Designing a minibinder against a Burkholderiales DUF7674 family protein

This site on a DUF7674 family protein from Burkholderiales mixes two kinds of chemistry. Aromatic and aliphatic side chains lie among several acidic groups and an arginine, mostly on helices. A binder has to cover the greasy parts without stranding the neighboring charges away from water or a suitable partner.

Target sequence: MPKRDRSQLLRELKAAFPEITSQLNAEQGLLHFEVDVFRRFAQRAIFDGERDTAVQCFSLAATYLTEGNSAVRDAIDVSFIEPMEFGSPPNERRWAWEALPEVLKNAYVAFHRKSAV

Starting binder, 86 residues: MIDLENLSNPEVAEALQQEIIELFQDILDSRSSKSPPRSKLRRRLLSLWEEFRDAEAVSDEDTKREMYQTIVDSLAEVQEEFEELQ

Computed backbone of the complex, before any changes:
Amino acid sequence: MPKRDRSQLLRELKAAFPEITSQLNAEQGLLHFEVDVFRRFAQRAIFDGERDTAVQCFSLAATYLTEGNSAVRDAIDVSFIEPMEFGSPPNERRWAWEALPEVLKNAYVAFHRKSAV
Amino acid sequence: MIDLENLSNPEVAEALQQEIIELFQDILDSRSSKSPPRSKLRRRLLSLWEEFRDAEAVSDEDTKREMYQTIVDSLAEVQEEFEELQ
Repeated sequence: MPKRDRSQLLRELKAAFPEITSQLNAEQGLLHFEVDVFRRFAQRAIFDGERDTAVQCFSLAATYLTEGNSAVRDAIDVSFIEPMEFGSPPNERRWAWEALPEVLKNAYVAFHRKSAV
Repeated sequence: MIDLENLSNPEVAEALQQEIIELFQDILDSRSSKSPPRSKLRRRLLSLWEEFRDAEAVSDEDTKREMYQTIVDSLAEVQEEFEELQ
């Protein structure tokens, strides 16, 4: 089966999260910066306690880390999960770490050498 | 060297954007692109990109120029640190 590409990712992001469409369009063609728009949206959901939104973001990111082509997998790895923040003591967002799909936890730990919480 | 005296010149903003993009891509293309020091530099560049977008929305020219100058200075630091890793 063909791997998922950048165009498919952007279409799914705009369908799932129409409120970031203009920001995604502003970065059109710059995959890592488009993914960073997505990361910042997920980051806000984590810190604002918007659990359903955060879980939707994580599910979509996990799908593309698993099924994306090499460019997309690299962007999710480097520009989505690697820079993600889960807070510092005593305000860690343990619920968000616990909600991360295993593939995203593994990518985070592979780089950071520890869990976020 | 980006000349910040004439902010109405669209080439100023374009040059700054291109420097951030090119440096980000250079770090991605480097052999050890996922090393912790390089990851830190990429994250700084993503932050500088957001700062650039914020500066574009500022109407006060003196404030805007100061924000662009801060970004230029930070880019020089990122470039220098990247060269030290090579």

All structures and binding effects described here are computed estimates, and none has been checked by experiment. The binder meets the target through its first two helices and the loop between them. Each step alters the running best, initially the starting design, and is compared with it.

Step 1 combines Leu28Tyr in helix 1 with Leu46Lys in helix 2. The binder's Leu28 rests on target His32, and its Leu46 on target Phe33 and Asp36. The pair is predicted to weaken binding greatly and is dropped. Tyr28 adds a hydrogen bond to target Asp74, and Lys46 one to target Ser79, while binder Arg43 leaves target Pro83. Placing a charge against the phenylalanine ring may cost more than these bonds repay, though either substitution could be responsible.

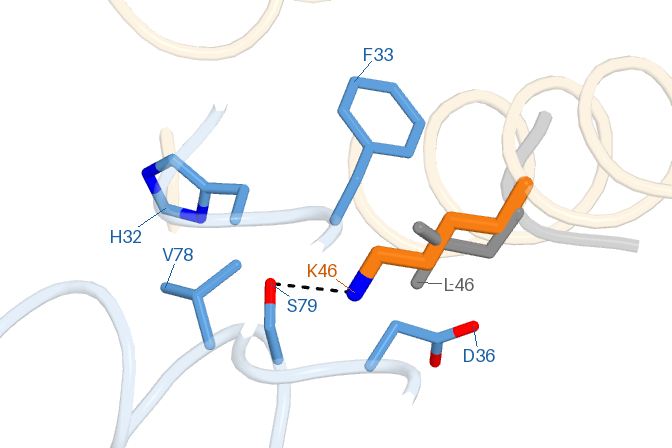
Leu46Lys near target His32, Phe33, Asp36, Val78 and Ser79, with the old side chain gray, the new one orange and target residues blue. The close-ups each come from a single predicted structure, whose polar contacts are dashed; some don't hold up in repeat predictions, and the text doesn't count them.

Step 2 makes Leu46Phe alone, replacing the leucine that lies against target Phe33 and Asp36. This design is expected to be a much stronger binder and becomes the running best. Phe46 keeps both contacts and also reaches target His32 and Ser79. The broad ring probably fills space that leucine leaves open, enough to outweigh a new close approach between two acids, binder Glu50 and target Asp36.

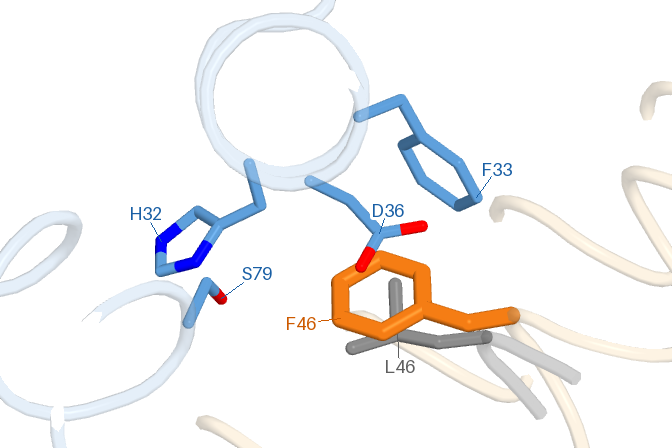
Leu46Phe with target His32, Phe33, Asp36 and Ser79.

Step 3 introduces Arg42Glu and Glu50Asn in helix 2. Binder Arg42 lies on target Val78 and forms a salt bridge with target Glu82, while binder Glu50 pairs with target Arg40. Together they are predicted to weaken binding severely, and neither is kept. The model finds no reliable placement for the binder, so new contacts cannot be read. Removing two charge pairs and pointing an acid toward Glu82 is a plausible cause.

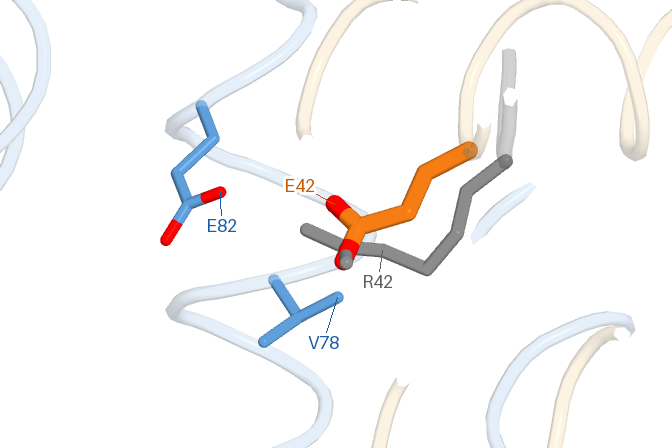
Arg42Glu beside target Val78 and Glu82.

Step 4 tries Arg42Pro, again replacing the binder's link to target Val78 and Glu82. A weaker binder is expected, so the arginine stays. Proline still touches Val78 but cannot pair with Glu82, which binder Arg31 takes up instead. Binder Lys34 loses its salt bridge to target Asp77, and binder Ser39 lets go of target Glu82 and Phe111. Proline lacks the backbone hydrogen that a helix uses, so local distortion may explain this rearrangement.

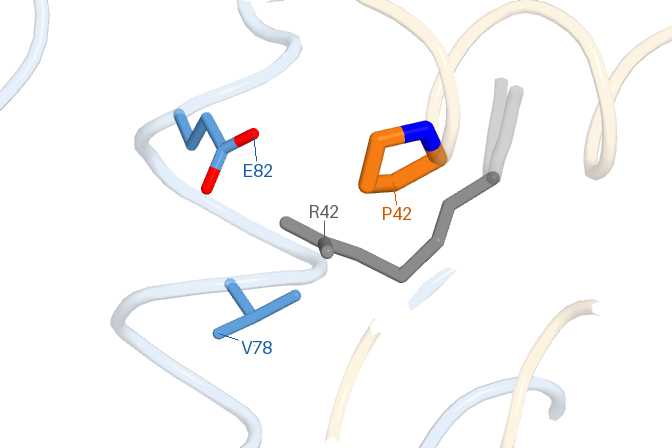
Arg42Pro beside target Val78 and Glu82.

In step 5, Arg42Lys puts a different positive residue on target Val78 and Glu82. The substitution is predicted to weaken binding sharply and is set aside. Lysine preserves the salt bridge and forms a hydrogen bond to the Val78 backbone, but no longer packs against that valine, and binder Phe46 slips off target His32. Charge alone appears insufficient here, and how the side chain fits may matter more.

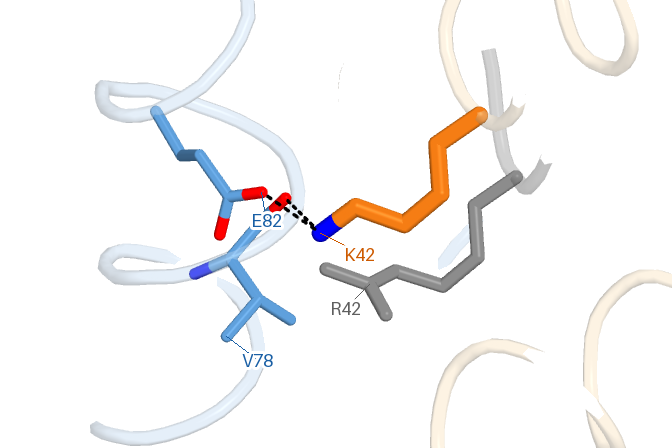
Arg42Lys beside target Val78 and Glu82.

Step 6 turns to helix 1 with Ile21Tyr, where the isoleucine touches target Leu30. Predicted binding is essentially unchanged, and the running best stands. Tyrosine keeps Leu30 and adds target Phe33. The position seems to have room for a ring without profiting from it.

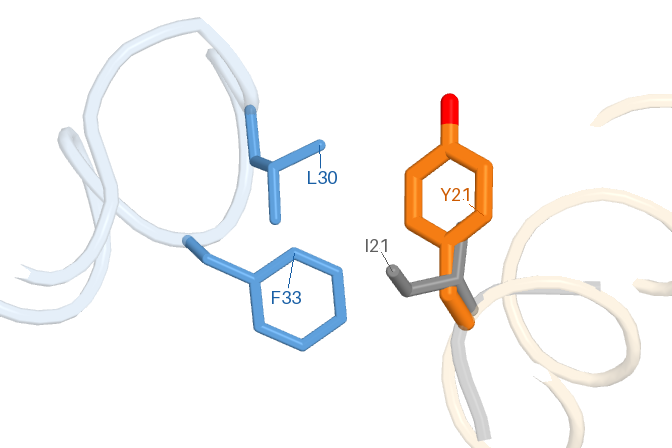
Ile21Tyr with target Leu30 and Phe33.

Step 7 pairs Arg43His with Phe46Ile. Binder Arg43 rests on target Pro83 and bridges to target Glu85, and binder Phe46 spans target His32, Phe33, Asp36 and Ser79. The result is expected to be a far weaker binder and is discarded. His43 keeps Pro83 and trades the Glu85 salt bridge for a hydrogen bond to target Glu82. Ile46 reaches only Phe33 and Asp36, as leucine does. Losing the ring probably contributes, given step 2, but the histidine's share is unknown.

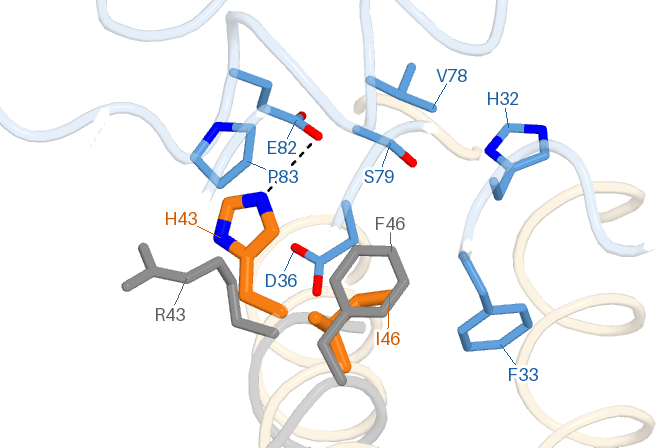
Phe46Ile and Arg43His among target His32, Phe33, Asp36, Val78, Ser79, Glu82 and Pro83.

Step 8 makes Ser39Ala and Arg42Gln in helix 2. Both original residues engage target Glu82, with the serine also touching target Phe111 and the arginine target Val78. This combination is predicted to weaken binding substantially, so it goes no further. Ala39 retains Phe111 but has no hydroxyl for Glu82, and Gln42 only grazes its two neighbors. The binder's Lys34 also parts from target Asp77, and its Phe46 from target His32. New contacts elsewhere apparently cannot make up for this loosened grip.

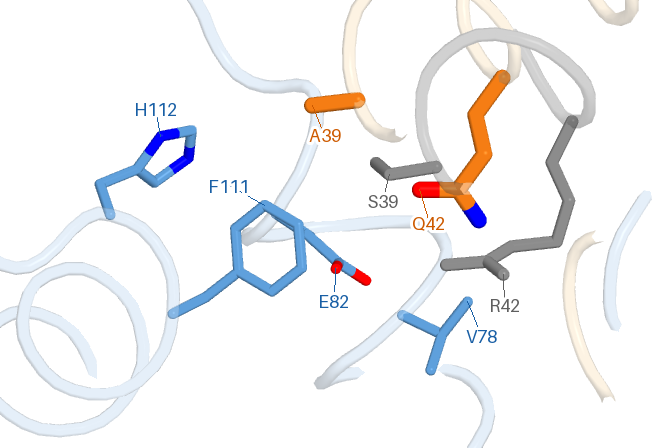
Ser39Ala and Arg42Gln near target Val78, Glu82, Phe111 and His112.

Step 9 is Phe24Gln, at a helix 1 position whose ring lies against target His32 and Phe33. Glutamine is predicted to weaken binding by a large margin, and Phe24 remains. Gln24 touches only Phe33, while binder Arg42 shifts from packing on target Val78 to bonding with its backbone. A flexible polar amide is probably a poor substitute for a flat nonpolar face against two rings.

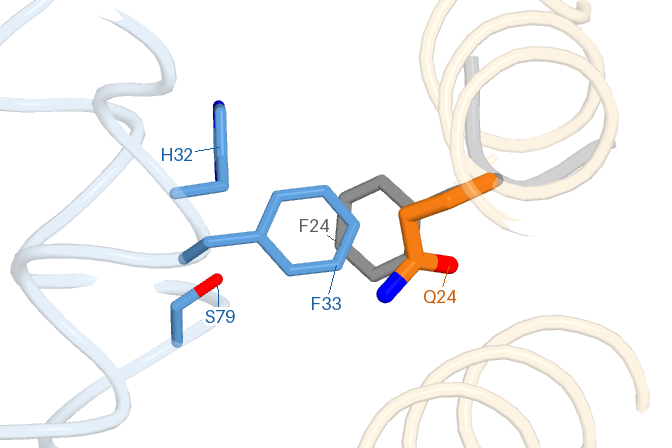
Phe24Gln with target His32, Phe33 and Ser79.

Step 10 applies Leu28Lys to the binder leucine that sits on target His32. The variant is expected to be a weaker binder and is not retained. Lysine keeps the histidine contact and even gains a salt bridge to target Asp74, so the contacts do not explain the loss. One possibility is that the charge pair repays too little of the cost of drawing both groups out of water.

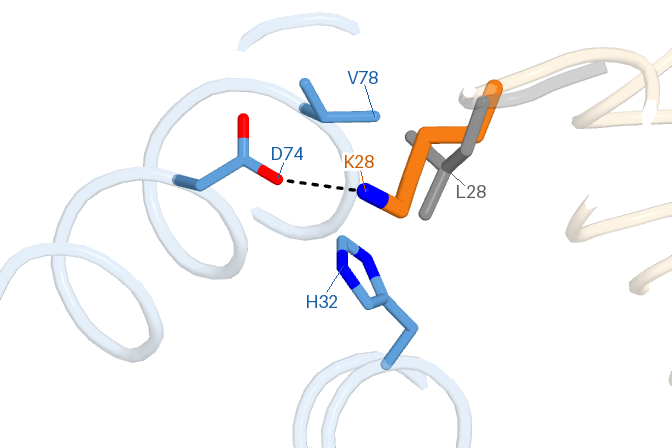
Leu28Lys near target His32, Asp74 and Val78.

Step 11 combines Phe24Asn and Leu28Val. Both binder residues cover target His32, and Phe24 also meets target Phe33. The smaller pair is predicted to weaken binding, leaving the running best in place. Asn24 holds only Phe33, while Val28 touches His32 and target Val78. Binder Phe46 loses His32 too, although new polar contacts form with target Glu82 and Arg113. Thinner coverage of the histidine is a likely cost, but the two substitutions cannot be separated.

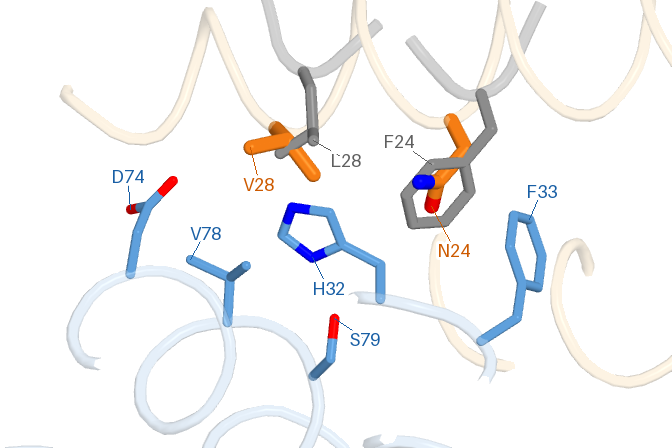
Leu28Val and Phe24Asn among target His32, Phe33, Asp74, Val78 and Ser79.

Step 12 tests Ser39Ile by itself, replacing the serine that donates a hydrogen bond to target Glu82 and touches target Phe111. A much weaker binder is expected, and serine is kept. Isoleucine loses both interactions and simply presses against Glu82. A branched hydrocarbon next to a carboxylate probably screens it from water while offering no bond in return.

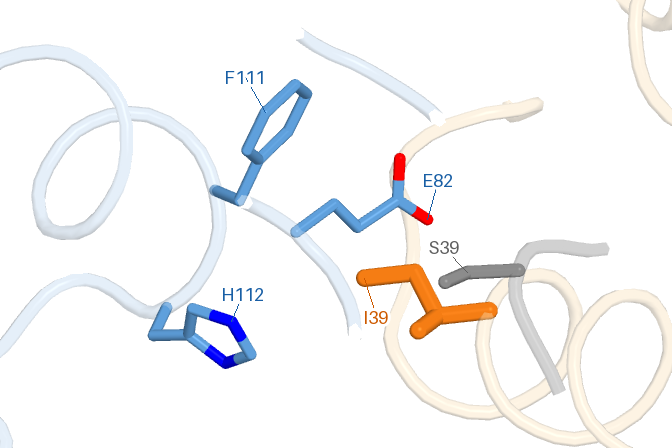
Ser39Ile near target Glu82, Phe111 and His112.

Step 13 brings together Ile21Leu and Glu50Tyr. Binder Ile21 contacts target Leu30, and binder Glu50 pairs with target Arg40 while lying close to target Asp36. These substitutions are predicted to weaken binding and are dropped. Leu21 adds target Phe33, and Tyr50 forms hydrogen bonds to both Asp36 and Arg40, removing the repulsion along with the salt bridge. Since position 21 tolerates tyrosine, the lost charge pair is the likelier cause, though it is not isolated.

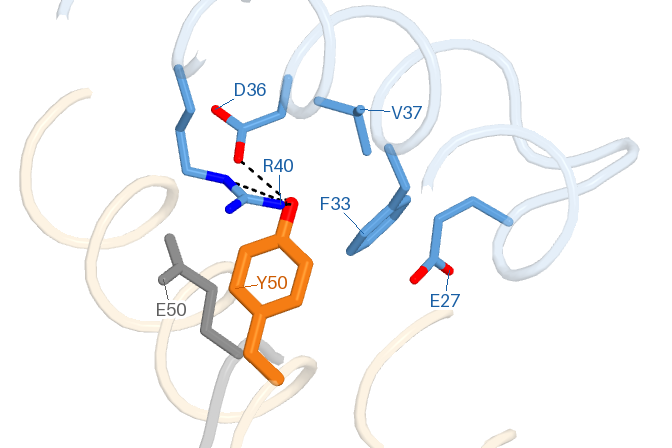
Glu50Tyr with target Glu27, Phe33, Asp36, Val37 and Arg40.

In step 14, Phe24Tyr adds a hydroxyl to the binder ring lying on target His32 and Phe33. The design is expected to be a weaker binder, so phenylalanine stays. Tyrosine keeps both contacts and adds a hydrogen bond to target Ser79, which leaves no obvious explanation. As with the amides tried here, a polar group may be costly to bury.

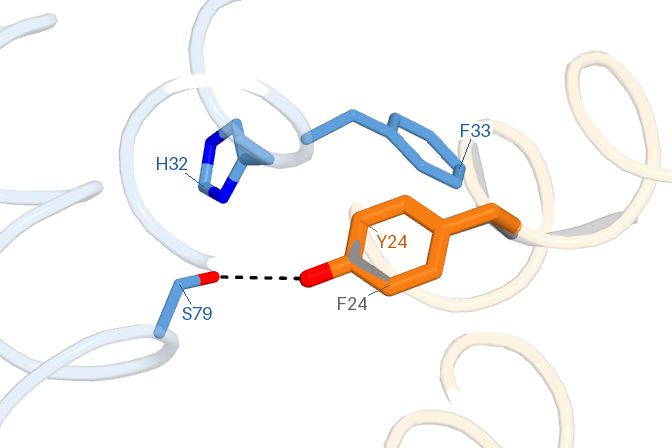
Phe24Tyr with target His32, Phe33 and Ser79.

Step 15 makes Glu77Gln in the binder's third helix, where the glutamate has no lasting contact with the target. Predicted binding stays about level, and the substitution is not adopted. Glutamine makes no steady contact either, as suits a position away from the interface. Packing on target Val78 passes from binder Arg42 to binder Lys34 with no evident cost.

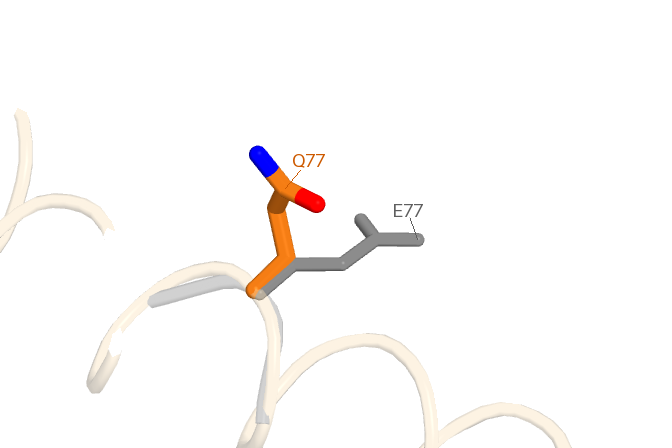
Glu77Gln, with no target residue close enough to be drawn.

Step 16 joins Leu28Ile and Glu50Asp, at the binder positions facing target His32 and Arg40 respectively. They are predicted to weaken binding, and neither is carried forward. Ile28 still touches His32. Asp50 keeps the salt bridge and stays near target Asp36, but no longer packs along Arg40. The shorter acid or the differently branched isoleucine may fit less well, even though each preserves the original chemistry.

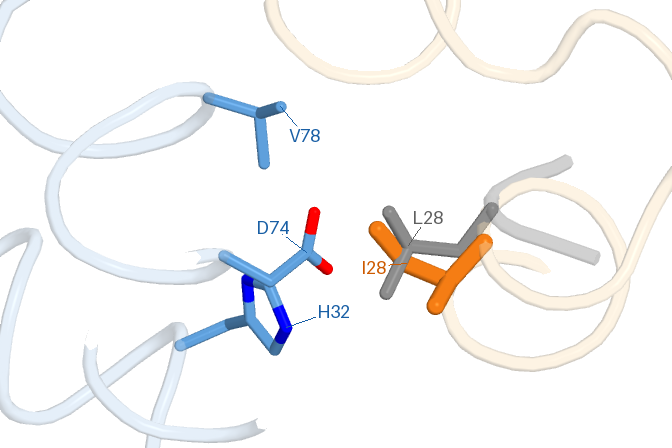
Leu28Ile near target His32, Asp74 and Val78.

Step 17 makes Lys34Arg in the loop and Trp49Met in helix 2. Binder Lys34 bridges to target Asp77 and Glu82 and touches target Phe111. Binder Trp49 lies across target Glu27, Leu30 and Phe33, with a hydrogen bond to Glu27. The pair is predicted to strengthen binding, and both substitutions enter the running best. Arg34 keeps the lysine's contacts and adds target Val78, while Met49 touches only Phe33. Binder Arg53 now packs against target Ala26, and binder Glu50 is no longer close to target Asp36. Arginine's broad charged head may suit the two acids, or methionine may let the helix settle better, so neither can take sole credit.

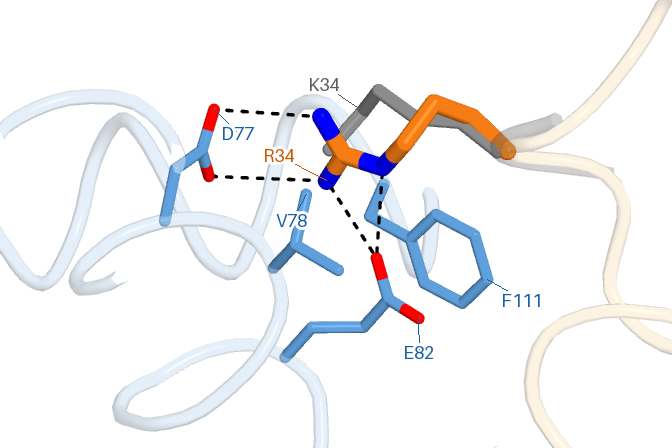
Lys34Arg with target Asp77, Val78, Glu82 and Phe111.

Step 18 tries Arg34Phe with Ser39Tyr. Binder Arg34 engages target Asp77, Val78, Glu82 and Phe111, and binder Ser39 shares the last two. This design is expected to be a weaker binder and is set aside. Both rings reach Phe111, and Tyr39 also meets target Pro83, but two salt bridges and a hydrogen bond disappear. Binder Pro36 also leaves Phe111, and binder Arg42 leaves Val78. Aromatic contact seems not to compensate for taking partners away from the acids.

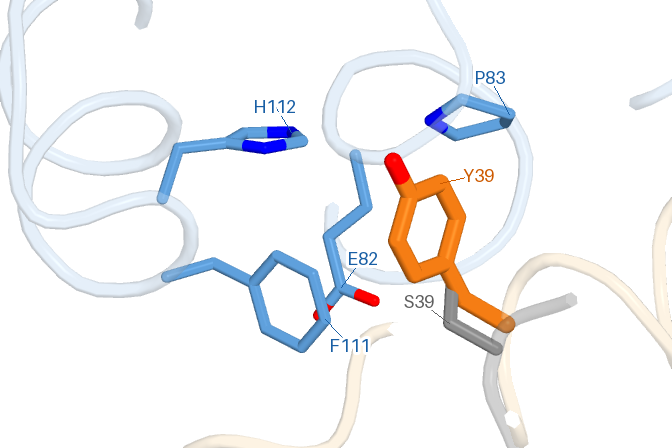
Ser39Tyr near target Glu82, Pro83, Phe111 and His112.

Step 19 applies Arg42Met to the binder arginine on target Val78 and Glu82. Little change in binding is predicted, and the running best keeps Arg42. Methionine holds Val78 without a salt bridge, while binder Arg34 loses Val78 and binder Pro36 loses target Phe111. Taken with the lysine and proline results, this suggests that a long side chain covering the valine matters more than charge. Arg34, absent from those earlier variants, may also make the salt bridge easier to spare.

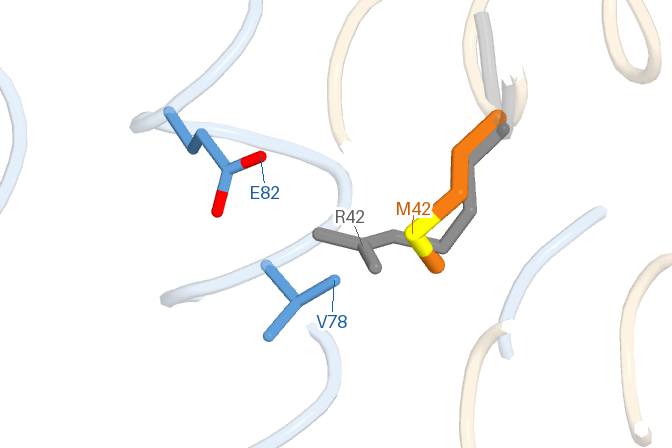
Arg42Met beside target Val78 and Glu82.

The best design overall comes from step 17 and carries Lys34Arg, Leu46Phe and Trp49Met. It is expected to be a much stronger binder than the starting design, and its interface is modeled with confidence.

Final sequence: MIDLENLSNPEVAEALQQEIIELFQDILDSRSSRSPPRSKLRRRLFSLMEEFRDAEAVSDEDTKREMYQTIVDSLAEVQEEFEELQ

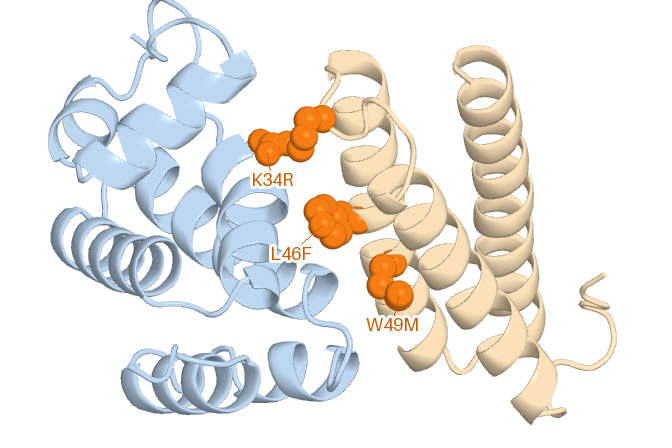
The whole final complex, with the target pale blue, the binder pale orange and side chains that differ from the start as orange spheres.

The predictions favor a nonpolar core over target His32 and Phe33. Phenylalanine at binder position 46 gives the clearest gain, supported by phenylalanine at 24 and leucine at 28. Polar replacements at 24 and 28 fare worse even when they add a hydrogen bond or salt bridge. Binder position 21 is more permissive, and methionine serves at 49 when accompanied by Arg34.

Around target Asp77, Val78 and Glu82, the predictions favor arginine at binder position 34, a small hydrogen bond donor such as serine at 39, and a long side chain that packs on the valine at 42, either arginine or, in the final design, methionine. They argue against bulk at 39 and lysine or proline at 42. At the edges, the best design keeps binder Arg43, Glu50 and Arg53 paired with target Glu85, Arg40 and Glu27 respectively, although none is varied alone. Across the site, the modeled preference is for close nonpolar fit at the center with partners for the surrounding charges, and an extra contact is not by itself a sign of improvement.